A binder for this site on a bacterial DUF6794 domain-containing protein has to cover a largely helical surface where hydrophobic side chains sit right beside charged and polar ones. The problem is to bury the greasy parts without stranding a charge or a hydrogen-bonding group. The structures here are predicted, and each effect on binding is inferred from how the modelled interface scores, with nothing measured.

Target sequence: MVDWNYPRTVDQAVERLISDLSLKDRVYVANLAREDLYLIHISLRSHIGQELGLWSGNKDLIESCRVMSGSPELRADQCPAVILEALWKKLRETHTLREVENKGFRQCGQ

Starting nanobody: QVQLQESGGGLVQPGGSLRLSCAASGLTSLFSVVGWFRQAPGKEREFVAMILPKYGSTDYADSVKGRFTISRDNGKNTVYLQMDSLKPEDTAVYYCAAMDYLTRVAGLPSAYDSWGQGTQVTVSS

Here is the predicted structure of the unmutated complex.
């Protein structure tokens, strides 16, 4: 189960997760404040662990999480938090760039 | 276009069990929430439990923790509330409700956009 399609880096994992999100889902995540990130963490932790092979020996992805977090002893069960923060940061870049380019308050509210 | 239909209510003795069902359609968000609320005569509607049907995450009111279990089927179209160790205080009309996106105020009825018609649960000897 680990030999074909699991992402091997946090960036690849984030891209995989974004591909599953509709535009409305992406806007929802991007608009979460940092103190609300726990909403997506508690929602997605188990799904991410299973879908990305964290429980099934995806050592490359675990190592990528360790490098990104600066925590060389990070356990597999701590990796979803690293991946979800990266997802959130990525989506905010996309949302922030669209807001600056459009300057349209209404477009964010639609 | 979200539609919710409860079933499974009835009369049961204290200590007994019931399972409520909520047939849900029209939920499209990955972060959608289905919640159960209840309303006893003369009281306000109160939160019982919720689930994110796509991901399976759950939460419960303190008054029902350890006695009630919310769950979903494999197809994610039906949400269940298993109610064990029922008490007279659990007597109420139980409502299924839905919101498109989880918020920190998911325990408040005002956060939910869609509601079922309710099913009566009566716990009496």
């Amino acid at each position: 189960m680990v030999d074909w399609n699991y992402p091997r880096t946090v960036d690849q994992a984030v891209e995989r997760l974004i591909s599953d999100l509709s535009l409305k889902d992406r806007v929802y995540v991007a608009n979460l404040a940092r103190e609300d990130l726990y909403l997506i963490h508690i929602s997605l932790r188990s799904h991410i662990g299973q879908e990305l092979g964290l429980w099934s020996g995806n050592k490359d992805l675990i190592e990528s999480c360790r490098v990104m977090s600066g925590s060389p002893e990070l356990r597999a069960d701590q990796c979803p938090a690293v991946i979800l923060e990266a997802l959130w940061k990525k989506l905010r870049e996309t949302h922030t760039l669209r807001e600056v380019e459009n300057k349209g308050f209404r477009q964010c509210g639609q | 276009q979200v539609q919710l239909q409860e079933s499974g209510g009835g009369l049961v003795q204290p200590g007994g069990s019931l399972r409520l069902s909520c047939a849900a359609s029209g939920l499209t968000s990955l972060f959608s929430v289905v919640g159960w609320f209840r309303q006893a005569p003369g009281k306000e509607r109160e939160f019982v439990a919720m689930i994110l049907p796509k991901y399976g995450s759950t939460d419960y009111a303190d008054s029902v923790k350890g006695r009630f279990t919310i769950s979903r089927d494999n197809g994610k179209n039906t949400v269940y509330l298993q109610m064990d160790s029922l008490k007279p205080e659990d007597t109420a009309v139980y409502y299924c409700a839905a919101m498109d996106y989880l918020t920190r105020v998911a325990g408040l009825p005002s956060a939910y956009d869609s509601w079922g018609q309710g099913t009566q649960v009566t716990v009496s000897s």

Numbering is sequential along each chain, with no antibody scheme. Substitutions are always in the binder, and each candidate is built on and compared with the working design, the best so far.

## Candidate 1

F31D with Y55W is predicted to weaken binding greatly, and gives no reliable pose. In CDR1, F31 lies against target L21, D25, Y28, V29, I40 and L44, a mostly nonpolar patch that probably suits aspartate poorly. The larger ring at CDR2 position 55, beside target L44 and H47, could also contribute.

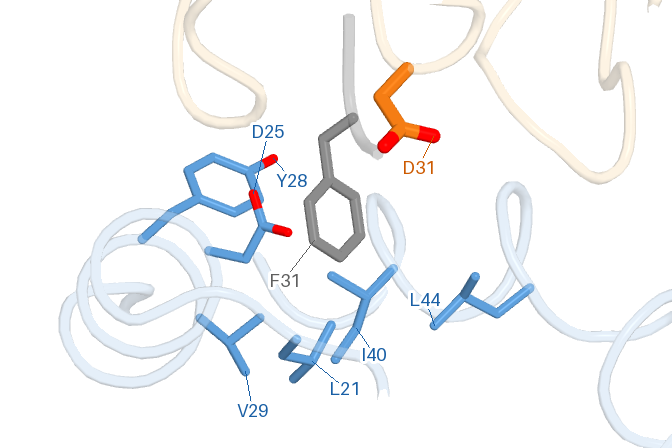
F31D laid onto the earlier pose near target L21, D25, Y28, V29, I40 and L44, with the old side chain gray, the new one orange and target residues blue. Throughout, dashed lines are the polar contacts of just the one model drawn; the text counts only contacts that most of the models share.

## Candidate 2

L30I plus S57R is far inferior by the score, with no trustworthy placement. L30 touched target L21 and D25, while S57 hydrogen-bonded to the backbone of target I42 and S43. A long, charged arginine may fit badly there, though the two changes are not separated.

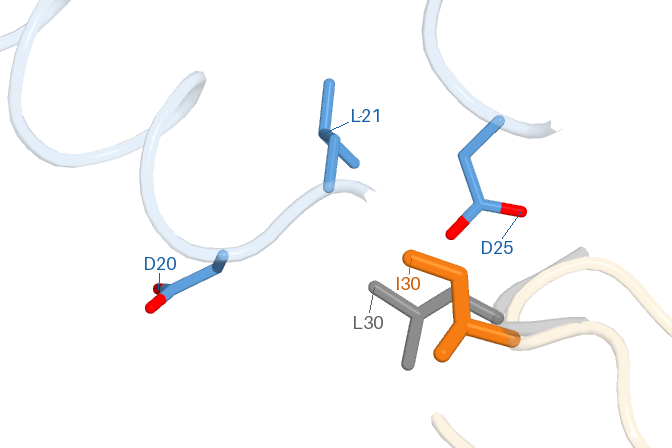
L30I overlaid on the earlier pose, with target D20, L21 and D25.

## Candidate 3

Y55F and Y101F are predicted to strengthen binding, and both are kept. Each removes a hydroxyl. F55 adds target S43 to its L44 and H47 contacts. In CDR3, F101 gives up hydrogen bonds to target D25 but stays against K24 and Y28, and binder T28 gains a hydrogen bond to K24. Nonpolar contact may matter more here than the lost bonds.

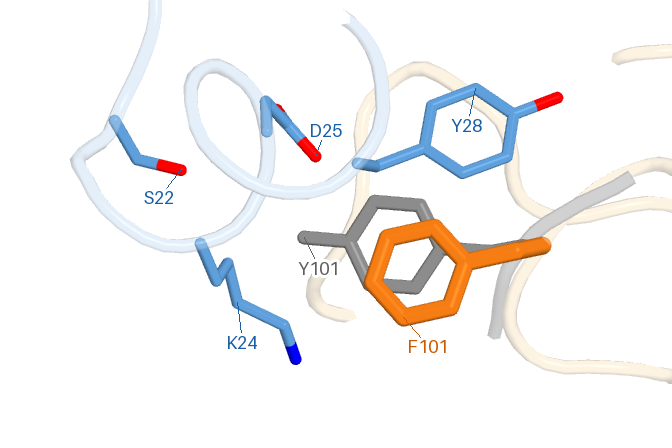
Y101F with target S22, K24, D25 and Y28.

## Candidate 4

T28Q, S29M and F101Y score as far inferior, and the pose becomes uncertain. Binder T28 and S29 were hydrogen-bonding to target K24 and D25. Since the starting design accommodated Y101, disturbing these short polar residues is the likelier cause.

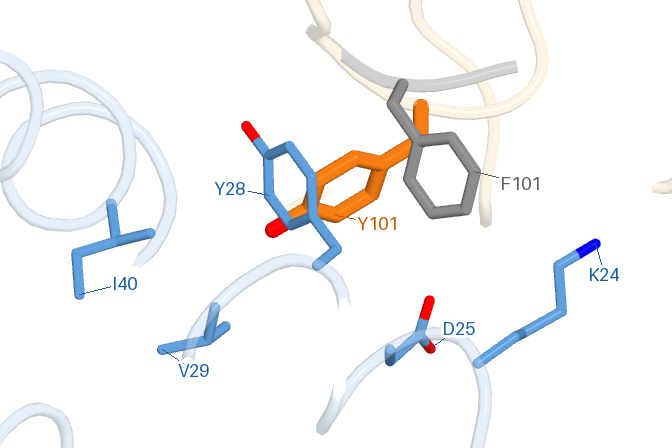
F101Y placed on the earlier pose among target K24, D25, Y28, V29 and I40.

## Candidate 5

L30I, L102F and V105G together are superior by the score and enter the working design. I30 keeps the backbone hydrogen bond to target D25 and shifts its packing to L21. F102 retains its backbone bond to target Y28, and its larger ring reaches I42 as well as L39. Position 105 makes no lasting contact either way. That I30 is tolerated points to S57R as the trouble in candidate 2.

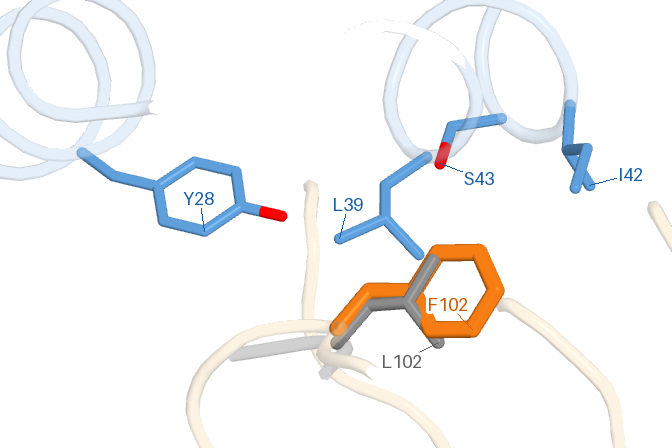
L102F beside target Y28, L39, I42 and S43.

## Candidate 6

With F31H and S57T, predicted binding weakens sharply and no dependable pose emerges. Histidine is smaller and more polar than phenylalanine, plausibly a poor match for target V29, I40 and L44. Threonine also adds a branch where S57 bonded to the target backbone.

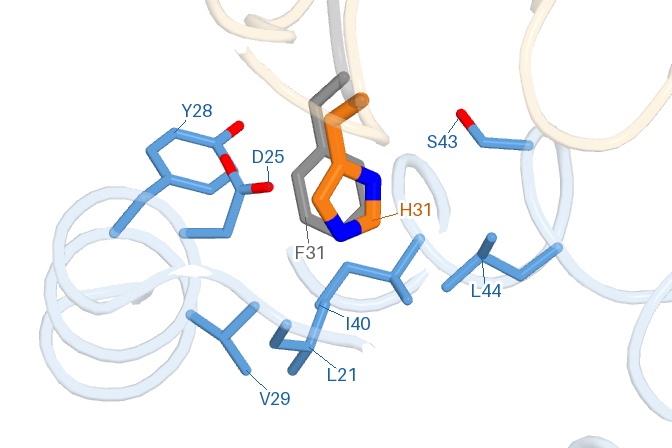
F31H with target L21, D25, Y28, V29, I40, S43 and L44.

## Candidate 7

F101L with F102Y leaves the score about level, so neither is adopted. L101 still meets target K24 and Y28, suggesting that a ring is optional. Y102 loses target I42, and binder F31 and L52 lose S43, while binder D100 gains a salt bridge to K24. These shifts may cancel.

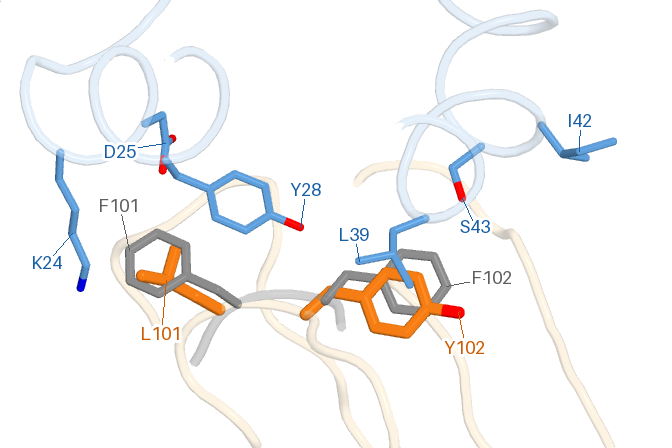
F101L and F102Y with target K24, D25, Y28, L39, I42 and S43.

## Candidate 8

T28D and R104G bring a large predicted weakening, without a credible pose. Glycine removes the salt bridge from CDR3's R104 to target D36, and aspartate replaces the threonine that bonded to target K24. Either loss could matter.

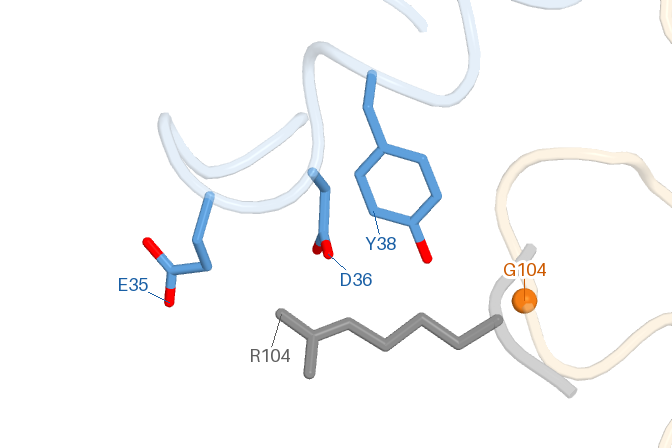
R104G superimposed on the earlier pose, near target E35, D36 and Y38.

## Candidate 9

D100E and L108R are predicted to strengthen binding and are carried forward. D100 had no stable contact, whereas glutamate, one carbon longer, forms a salt bridge with target K24. That is the visible explanation, but an indirect effect of R108, which makes no steady contact, remains possible.

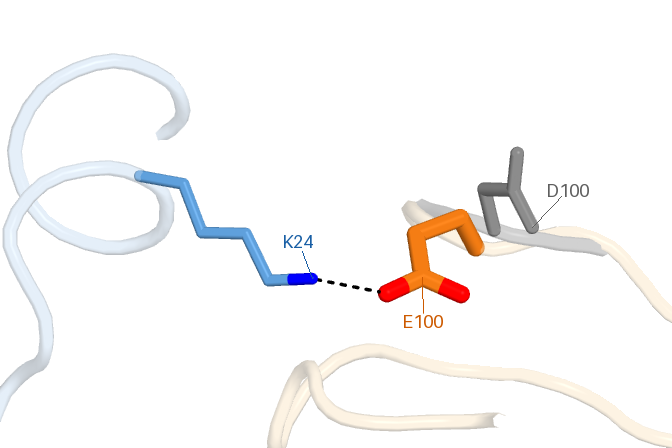
D100E with target K24.

## Candidate 10

The pair F101Y and F102Y is inferior by the score. Both rings keep most of their contacts, but position 102 again loses target I42, and binder E100 loses its bridge to K24. The hydroxyls seem to disturb the fit without finding partners.

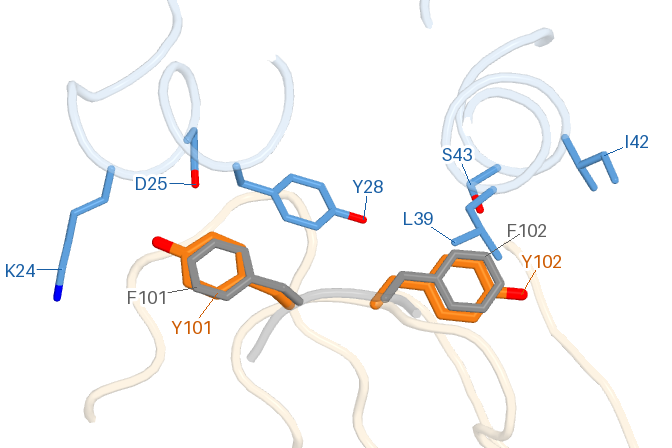
F101Y and F102Y with target K24, D25, Y28, L39, I42 and S43.

## Candidate 11

F31L, F55Y and S57N are expected to weaken binding substantially. L31 no longer reaches target V29, I40 or S43, and binder I30 loses its backbone bond to D25 while picking up L44. Y55 slides toward target S46, Q50 and E51, hydrogen-bonding to E51, and N57 adds a bond to S46. The new polar contacts apparently cannot repay the lost packing.

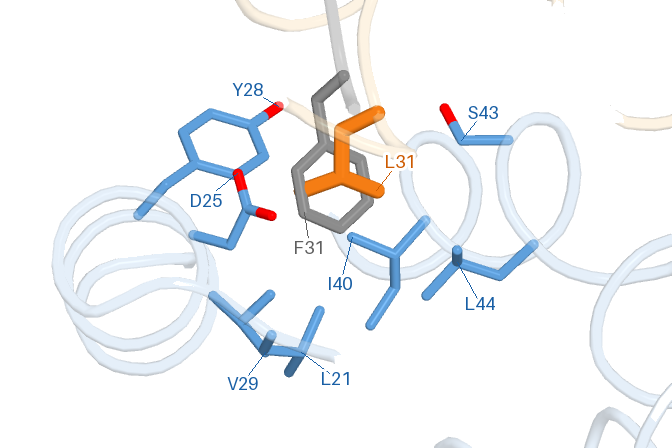
F31L against target L21, D25, Y28, V29, I40, S43 and L44.

## Candidate 12

S57T with M99L makes no appreciable difference to the score and is set aside. T57 trades the backbone bond with target I42 for contact with S43, which binder F31 loses. Position 99 has no steady contact before or after. The bond looks dispensable, and F31H becomes the main suspect in candidate 6.

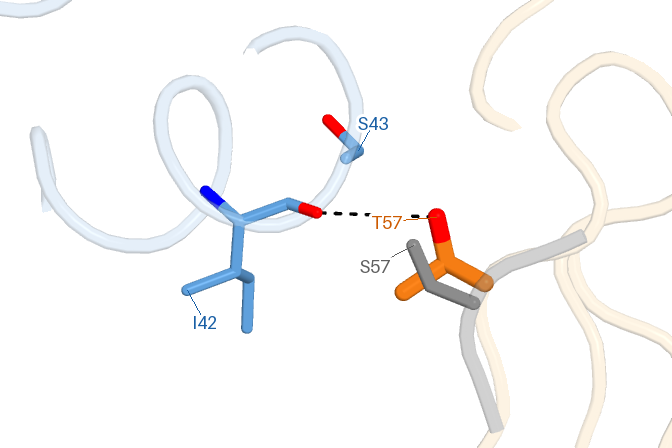
S57T beside target I42 and S43.

## Candidate 13

L52F and S57L prove superior by the score and join the working design. Both CDR2 side chains rest on target S43, although the bond to I42 and binder F31's contact with S43 disappear. Larger nonpolar groups may cover this small residue better, but neither substitution can be credited alone.

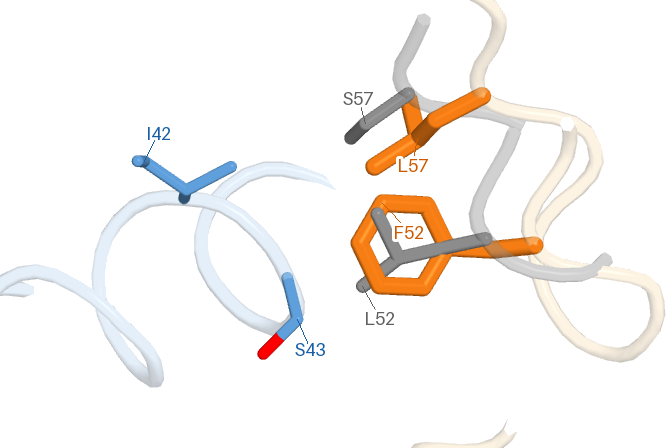
L52F and S57L with target I42 and S43.

## Candidate 14

For F31Y with L57K, predicted binding is much weaker and the placement unreliable. Tyrosine would push a hydroxyl into F31's largely hydrophobic patch, while lysine puts a charge where leucine covered target S43. Both are plausible liabilities.

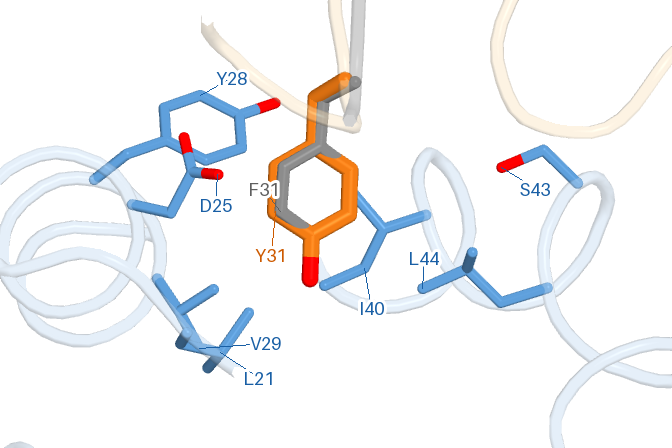
F31Y among target L21, D25, Y28, V29, I40, S43 and L44.

## Candidate 15

F31V and R104N are far inferior by the score, leaving no convincing pose. Valine is probably too short to span F31's patch. Asparagine lacks the charge and reach with which R104 paired with target D36 and lay against Y38.

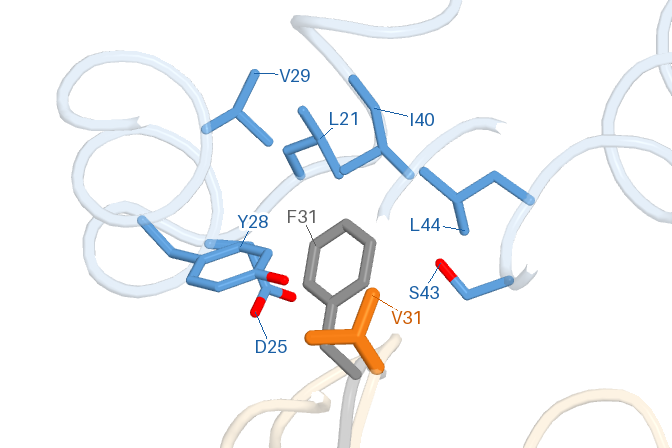
F31V with target L21, D25, Y28, V29, I40, S43 and L44.

## Candidate 16

T28Y, L57S and R104W markedly weaken predicted binding. The binder's new Y28 loses the bond to target K24, and S57 only grazes target I42 and S43. W104 keeps target Y38 but cannot form the D36 salt bridge. Binder F52 gains target I42, which appears to be little compensation.

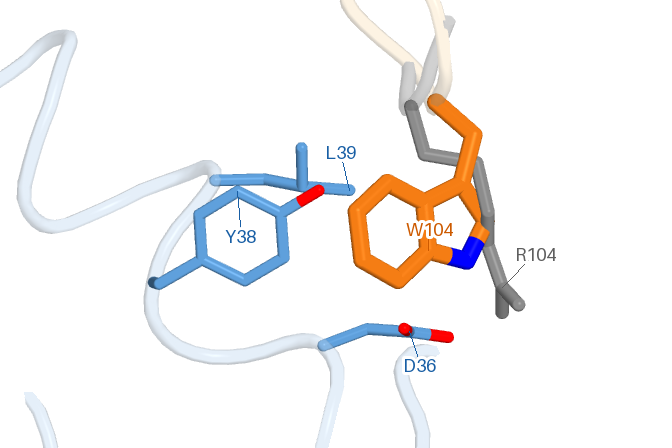
R104W near target D36, Y38 and L39.

## Candidate 17

S29Y with F55Y comes out far inferior by the score. Y29 leans on target K24 and D25 in place of hydrogen-bonding to D25, and binder T28 and E100 both lose K24. Y55 also drops target S43. The bulky ring at 29 probably disrupts the polar network.

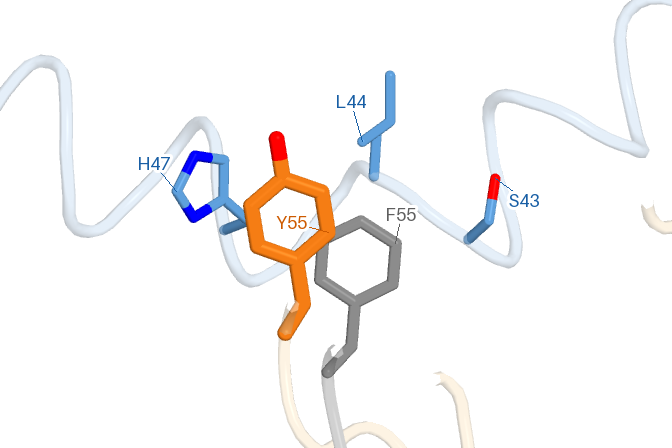
F55Y with target S43, L44 and H47.

## What this target wants

Candidate 13 is the best design, far superior to the start by the score and with a confidently predicted interface. It carries L30I, L52F, Y55F, S57L, D100E, Y101F, L102F, V105G and L108R.

Final sequence: QVQLQESGGGLVQPGGSLRLSCAASGLTSIFSVVGWFRQAPGKEREFVAMIFPKFGLTDYADSVKGRFTISRDNGKNTVYLQMDSLKPEDTAVYYCAAMEFFTRGAGRPSAYDSWGQGTQVTVSS

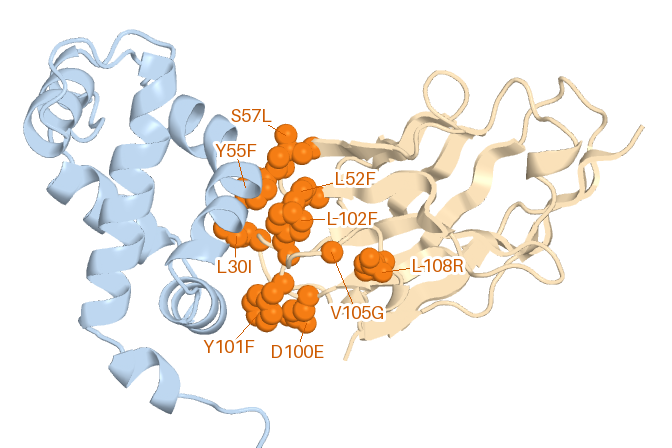
The final complex, with the target pale blue, the binder pale orange and side chains that differ from the start as orange spheres.

The predictions favor a hydrophobic center built on binder F31, covering target Y28, V29, I40 and L44. Every candidate replacing it does much worse, though always alongside other substitutions. Around it they favor nonpolar side chains: I30 on target L21, F101 on K24 and Y28, F102 on L39 and I42, F55 on L44 and H47, and F52 and L57 over S43.

At the edges, they favor short hydrogen-bonding residues and matched charges: binder T28 and E100 for target K24, S29 for D25, and R104 for D36. They argue against bulk at binder 28 and 29, positive charge at 57, loss of the arginine at 104, and tyrosine in place of the interface phenylalanines.